# Designing a nanobody against an ADF-H domain-containing protein

The target is an ADF-H domain-containing protein.

Target sequence: MADVSDPSIAEAYLDVRNDKSETNWLLLDYESDRSDKLKLTQTGTGGLKELQEHLDDGKASFAYVRVTFSNDEQSTREKFALVVWIGPDCKVMRRAKVSVHTADVKNVLRVYSIEVAAREKDDLREEPIILRMRKAGGASYDGI

Starting nanobody, numbered sequentially along the chain: EVQLVESGGGLVQAGGSLRLSCVASGITVSERLLAWYRQPPGNERDWVAPIFKRNITYADSVKGRFTVSRDNAKNTLYLQMNSLEPEDTATYYCRDLLDNIWGQGTLVTVSS

Predicted starting complex, target first:
Amino acid sequence: MADVSDPSIAEAYLDVRNDKSETNWLLLDYESDRSDKLKLTQTGTGGLKELQEHLDDGKASFAYVRVTFSNDEQSTREKFALVVWIGPDCKVMRRAKVSVHTADVKNVLRVYSIEVAAREKDDLREEPIILRMRKAGGASYDGI
Amino acid sequence: EVQLVESGGGLVQAGGSLRLSCVASGITVSERLLAWYRQPPGNERDWVAPIFKRNITYADSVKGRFTVSRDNAKNTLYLQMNSLEPEDTATYYCRDLLDNIWGQGTLVTVSS
Repeated sequence: MADVSDPSIAEAYLDVRNDKSETNWLLLDYESDRSDKLKLTQTGTGGLKELQEHLDDGKASFAYVRVTFSNDEQSTREKFALVVWIGPDCKVMRRAKVSVHTADVKNVLRVYSIEVAAREKDDLREEPIILRMRKAGGASYDGI
Repeated sequence: EVQLVESGGGLVQAGGSLRLSCVASGITVSERLLAWYRQPPGNERDWVAPIFKRNITYADSVKGRFTVSRDNAKNTLYLQMNSLEPEDTATYYCRDLLDNIWGQGTLVTVSS
């Protein structure tokens, strides 16, 4: 199991969800290669483009990002993605735990429209993600 | 409705002990990310001891002196504070971080 109890994680999640905040992403890393404790590494205001600059090819990381886009000709939407990053150089033992640890992360990062399994930084390109969010936004509760 | 009610604060001499209680309703304490926070006079609230499932962490300033625990039968979170110092003077709060609910706080004053 992953330890997600650091209050800074829950606090950053609330901040990213606050549409009055400029903060629109957060990044979680493990404290060390030998630890299953997650820490808040960073937050930012530059969306998916800025987030991908902080992903490390040697690590597995979790991120949560607010994405703003046009839903139709007269409205904009804000939707959230849970990003599960496994870098191409991530060690086998760490990689093997990520799917189980994702369940623990979801206990704190609770509300999102899509989950993005990212293996390369290009998996965070905005256009494909927005397309997925529009398709998911066809659900009846997408009234934001 | 989720409510958190702290009690057990008061005046204590340096070196003394207090036990704070946080009684929860509307949630089950064993299922939540809960934490004790404190706000010293003139300062911001800051976490002291989060607890989630089996994971407990202490702020460096209280490690070894404070112990957090739960009584699931009473749906109550505790903070045992030992070897109190004047710097521990603060209003202590219980927080549910998942729903961002605060208690009203209980004042602890540690005199030298």

Every structure and effect here comes from comparing computer predictions, and none is measured.

## CDR3 and the surface around target Pro7 and Val108

The first step is L98F. In the starting binder, Leu98 of CDR3 rests against target Val108 and makes a backbone hydrogen bond to target Arg110. The L98F variant is predicted to engage the target far less strongly than the parent sequence, meaning the best design so far. It has no reliable bound position, so we cannot read new contacts. A rigid aromatic ring may fit poorly where leucine sits, and the mutation is dropped.

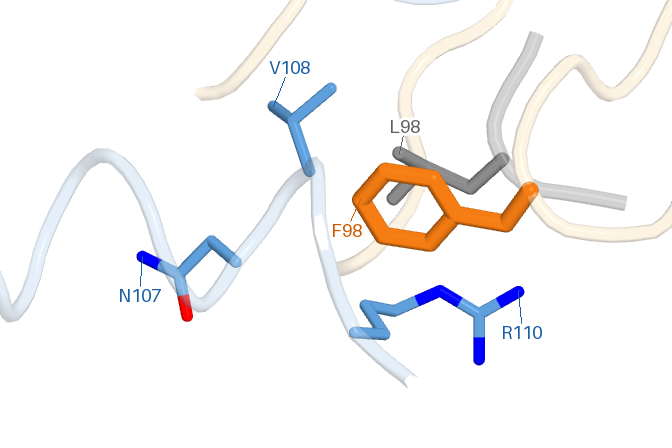
L98F, with the old side chain in gray, the new one in orange, and target Asn107, Val108 and Arg110 in blue. These views use one predicted model apiece and draw its polar contacts as dashes; the text counts only contacts that most of the models share.

One residue earlier, L97F replaces binder Leu97, which lies against Pro7 and Ala10 on a target helix. The change is predicted to hurt binding badly. Again the complex cannot be modelled with confidence. Proline and alanine offer a compact nonpolar surface, and the larger ring plausibly fails to settle against it. Leu97 stays.

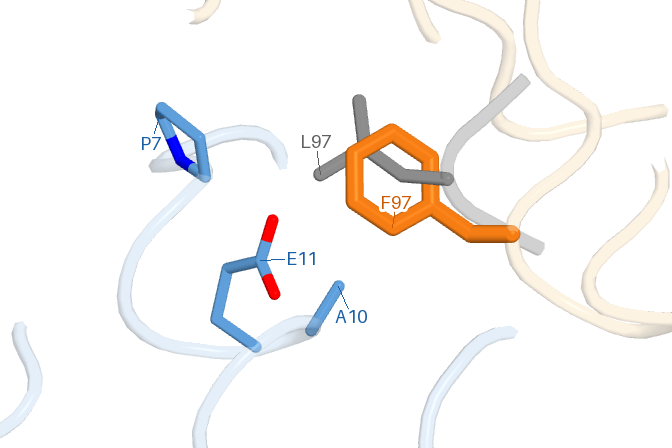
L97F beside target Pro7, Ala10 and Glu11.

L97D puts a carboxylate in place of that same leucine over target Pro7 and Ala10. For this variant, predicted affinity falls steeply relative to the parent sequence. No dependable arrangement emerges, but aspartate would give up hydrophobic contact, resist burial and bring negative charge near target Glu11. It is not kept.

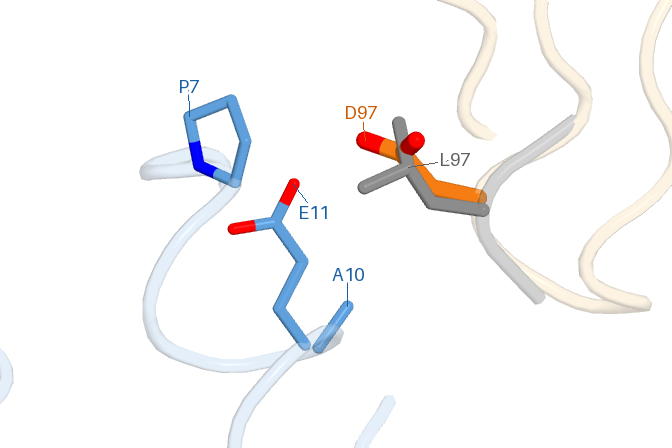
L97D laid onto the parent sequence's pose, with target Pro7, Ala10 and Glu11.

## Where CDR3 works alongside the other loops

P50T/T57K/L97G reaches into CDR2 as well. Binder Pro50 touches target Pro7, Thr57 hydrogen-bonds to target Lys37, and Leu97 covers target Pro7 and Ala10. The computed binding outlook is strongly negative, and the binder's placement is uncertain. Glycine removes the leucine side chain altogether, while the new lysine could repel target Lys37. We cannot apportion the loss among the mutations, and all are discarded.

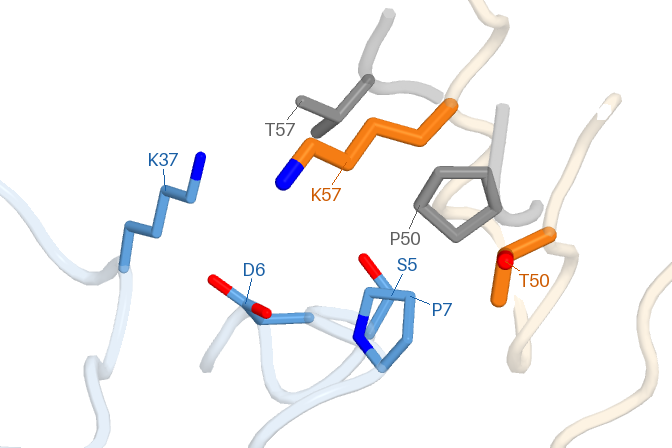
T57K and P50T with target Ser5, Asp6, Pro7 and Lys37.

R32N/L97A/L98F changes binder Arg32 in CDR1, which sits close to the like charge of target Arg110, and both CDR3 leucines, which touch target Pro7, Ala10 and Val108. In this binder, the combination sharply reduces predicted binding. There is no trustworthy pose to inspect. Removing a repulsion should be favorable in principle, but L98F already did badly alone, and alanine offers less surface than leucine. Any benefit from R32N is hidden, and the parent sequence stands.

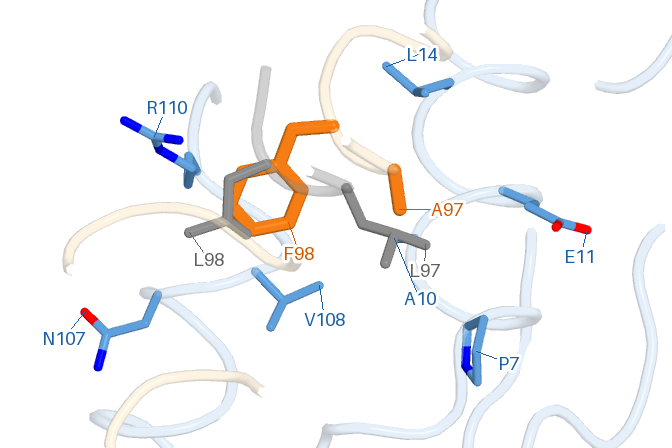
L98F and L97A with target Pro7, Ala10, Glu11, Leu14, Asn107, Val108 and Arg110.

F52Q/N55H/L97W alters binder Phe52, which lies against target Val4, Ser5 and Asn107, along with Asn55 beside target Asp3 and Leu97 over target Pro7 and Ala10. This variant is expected to engage the target much less strongly than the parent sequence. Its binding mode is unresolved. Tryptophan may be too bulky, as phenylalanine seemed to be at position 97, though the CDR2 mutations could also contribute. None is carried forward.

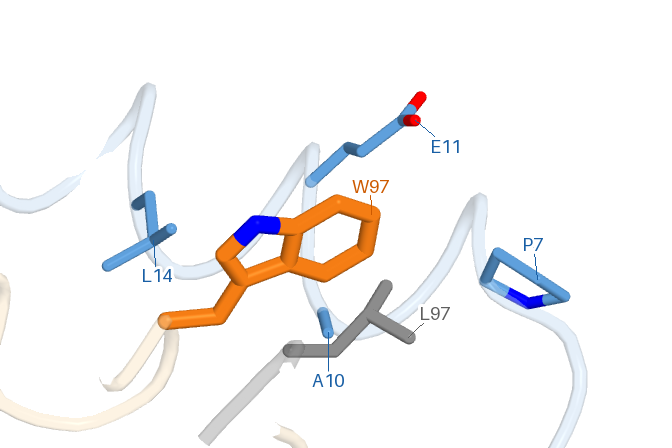
L97W with target Pro7, Ala10, Glu11 and Leu14.

L97I swaps the binder leucine on target Pro7 and Ala10 for its isomer. The change hurts modelled binding, though less severely than the earlier substitutions. Ile97 still touches both residues, and binder Leu98 picks up target Ala10 and Tyr13. However, Leu98 loses its backbone hydrogen bond to target Arg110, and binder Asn100 leaves target Leu14. Branching closer to the backbone probably shifts CDR3, suggesting that shape matters here as well as hydrophobicity. We keep the starting sequence.

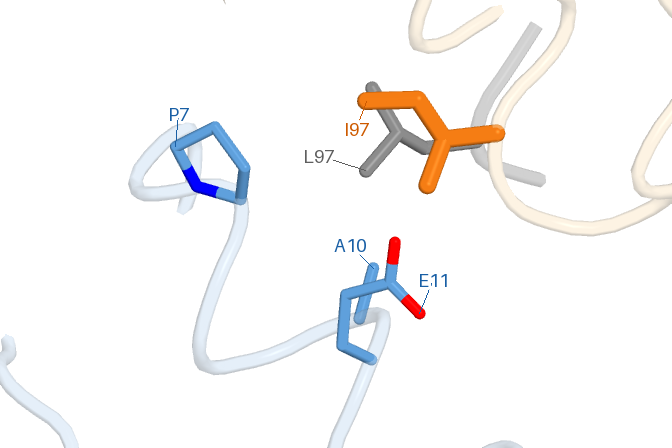
L97I beside target Pro7, Ala10 and Glu11.

## CDR2 and the target's N-terminal loop

F52Y/T57R/N100D changes binder Phe52 on target Val4, Ser5 and Asn107, Thr57 at its hydrogen bond to target Lys37, and CDR3 Asn100 against target Leu14. For this variant, predicted affinity rises, and it becomes the parent sequence.

Binder Arg57 forms salt bridges with target Asp3, Asp6 and Glu31, lies against Asp6, and hydrogen-bonds to target Ser5 and the backbone of target Leu38. Tyr52 keeps target Val4 and Ser5 but not Asn107, Asp100 still touches target Leu14, and binder Pro50 gains target Ser5. Arginine's long reach and broad, positively charged end suit this acidic cluster. That makes T57R the likeliest contributor, although it is not tested alone.

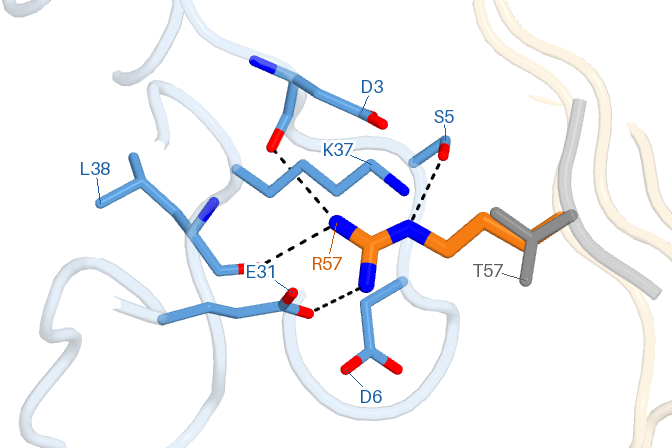
T57R with target Asp3, Ser5, Asp6, Glu31, Lys37 and Leu38.

On that background comes L33F/R54G/L97V. Binder Leu33 in CDR1 touches target Ser5, Arg54 in CDR2 only grazes target Met1, and Leu97 sits on target Pro7 and Ala10. The predicted outlook for binding is strongly negative. Phe33 extends from target Ser5 to Ala10 and Val108, Gly54 makes no lasting contact, and Val97 merely brushes target Pro7, Ala10 and Leu14.

The neighbors shift too. Binder Tyr52 trades target Ser5 for Asn107 and Val108, Pro50 leaves target Ser5 while Arg57 settles against it, and Leu98 loses its hydrogen bond to target Arg110. A larger residue at 33 and a shorter one at 97 may together reseat the binder. The set is dropped.

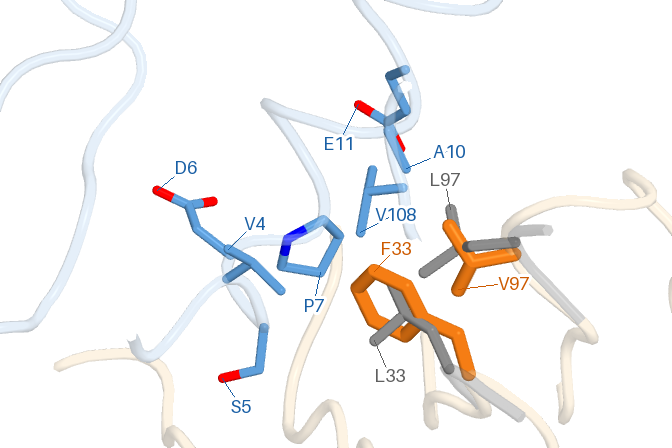
L33F and L97V with target Val4, Ser5, Asp6, Pro7, Ala10, Glu11 and Val108.

Y52M/R54N/R57Q stays within CDR2, replacing Tyr52 on target Val4 and Ser5, Arg54 near target Met1, and Arg57 in the target's acidic cluster. In this binder, the mutations greatly reduce computed binding. Met52 moves to target Asn107 and Val108, Asn54 has no stable partner, and binder Pro50 loses target Ser5. Gln57 hydrogen-bonds to target Lys37, as threonine did, but the salt bridges are gone. This fits an important role for Arg57, though losing the ring at 52 may also matter. The parent sequence is retained.

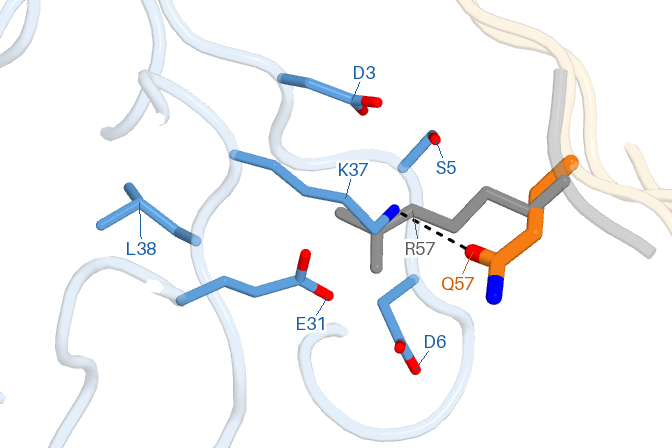
R57Q with target Asp3, Ser5, Asp6, Glu31, Lys37 and Leu38.

## Arginines facing target Met1 and Glu11

R54E reverses the charge of binder Arg54, whose only contact is a glancing one with target Met1. The variant is predicted to engage the target about as strongly as the parent sequence. Glu54 finds no steady partner, so charge here probably has little bearing on the interface. Arg54 remains.

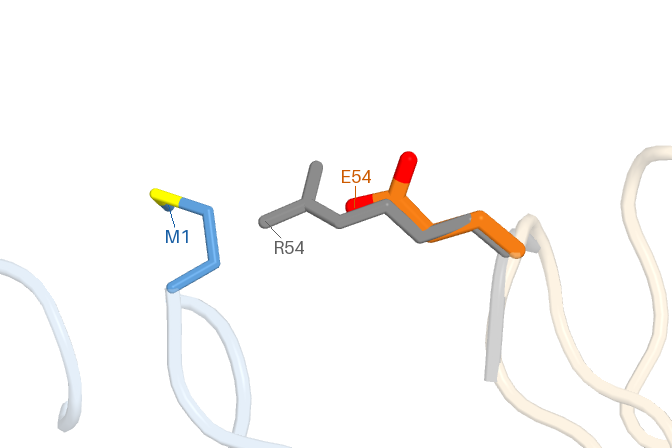
R54E with target Met1.

R95D reverses the charge of binder Arg95 in CDR3, which forms a salt bridge with target Glu11. The change is expected to hurt binding severely. No convincing complex is obtained, but the likely cause is that a short acidic side chain cannot preserve the bridge and may repel the glutamate. Unlike Arg54, this arginine has a charged partner, and it stays.

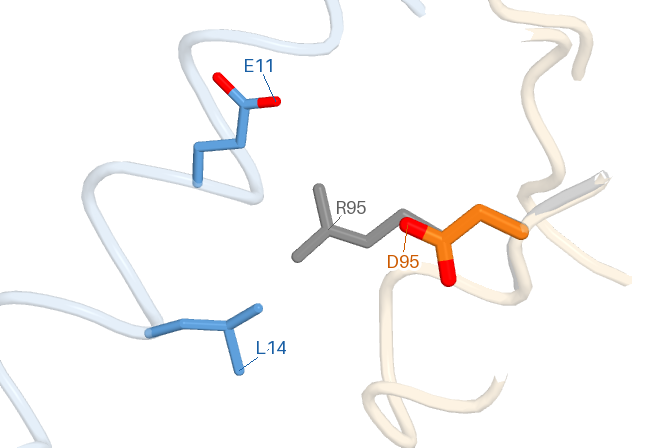
R95D superposed on the parent sequence's pose, with target Glu11 and Leu14.

R54L makes binder position 54 hydrophobic where arginine skims target Met1. For this variant, modelled affinity stays roughly level. Leu54 makes no persistent contact, and binder Tyr52 loses target Ser5 at no evident cost. The mutation is not adopted. With both glutamate and leucine tolerated, position 54 seems an unlikely cause of the losses in the earlier combinations.

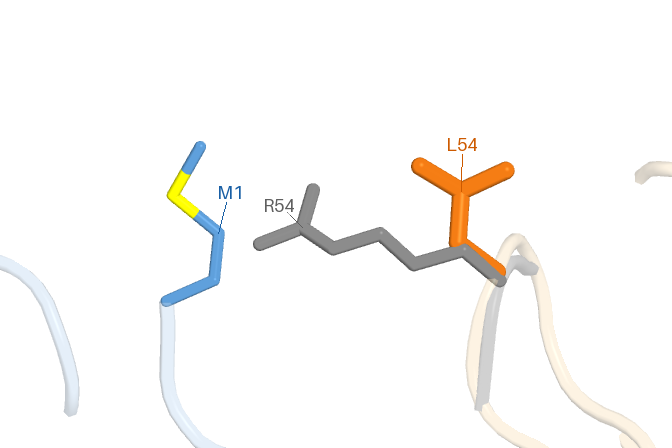
R54L with target Met1.

## Packing around target Ser5 and Pro7

P50V replaces binder Pro50, which in the parent sequence touches target Ser5 and Pro7. The predicted binding outlook is positive, and the variant becomes the parent sequence. Val50 keeps target Pro7 but loses Ser5, and binder Arg57 gives up its hydrogen bond to the backbone of target Leu38. These contacts do not explain the gain. Valine may suit the local backbone better than proline while remaining small and nonpolar, but that is conjecture.

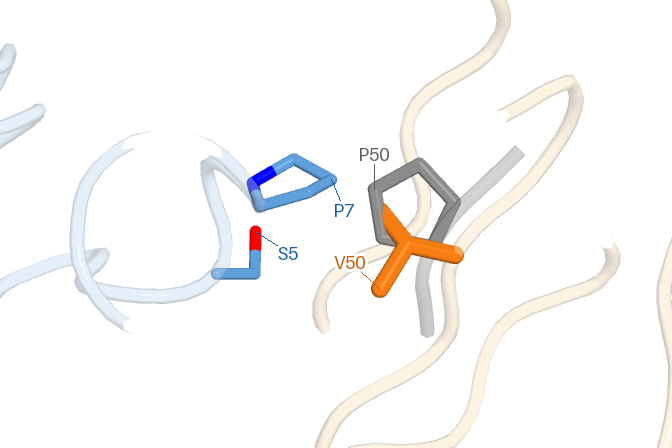
P50V beside target Ser5 and Pro7.

L33M/Y52I/L97Y changes binder Leu33 on target Ser5, Tyr52 on target Val4 and Ser5, and Leu97 on target Pro7 and Ala10. In this binder, the combination reduces predicted binding by a large margin. Met33 touches target Ser5, Ala10 and Val108, Ile52 touches target Ser5 and Asn107, and Tyr97 keeps only target Ala10.

Binder Val50 slides from target Pro7 to Ser5, which binder Arg57 now also lies against. Target Arg110 loses both the hydrogen bond from binder Leu98 and its salt bridge with binder Asp99. Another ring at 97 may be displacing CDR3, though the accompanying mutations prevent a firm assignment. The set is rejected.

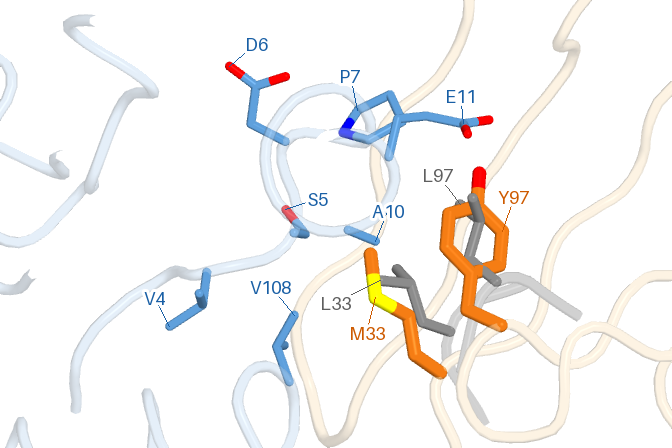
L33M and L97Y with target Val4, Ser5, Asp6, Pro7, Ala10, Glu11 and Val108.

## The whole interface

The best design carries P50V/F52Y/T57R/N100D. It is predicted to bind far better than the starting nanobody, and its interface is modelled with confidence.

Final sequence: EVQLVESGGGLVQAGGSLRLSCVASGITVSERLLAWYRQPPGNERDWVAVIYKRNIRYADSVKGRFTVSRDNAKNTLYLQMNSLEPEDTATYYCRDLLDDIWGQGTLVTVSS

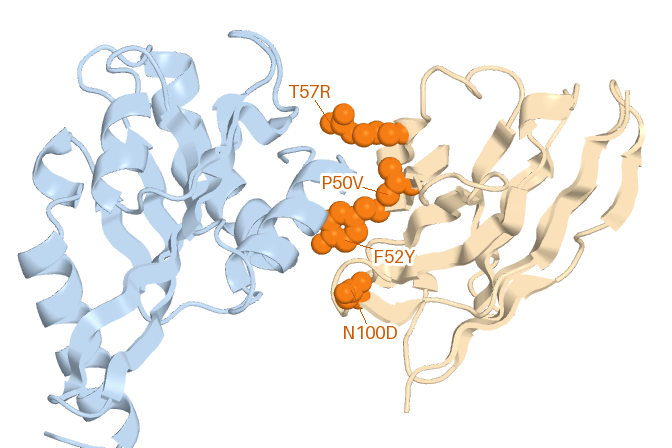
The final complex, with the target in pale blue, the binder in pale orange, and the P50V/F52Y/T57R/N100D side chains as orange spheres.

The predictions favor closely fitted nonpolar side chains flanked by complementary charges. On the binder, that means leucine at 97 over target Pro7 and Ala10, leucine at 98 against target Val108 and Arg110, and valine at 50 on target Pro7. Arginine is favored at 95 for target Glu11 and probably at 57 for the acidic patch around target Asp3 and Glu31. Binder Tyr52 and Asp100 are supported only in combination with Arg57.

Other binder contacts persist without having been tested: framework Tyr37 hydrogen-bonds to target Glu11, framework Trp47 rests on target Pro7, and Asp99 pairs with target Arg110. Binder position 54 appears free to vary.

The predictions argue against an aromatic ring at 97 or 98, an acid at 95 or 97, and even isoleucine at 97. They also counsel against repacking that costs binder Leu98 its backbone hydrogen bond to target Arg110, a loss that recurs among the poorer designs.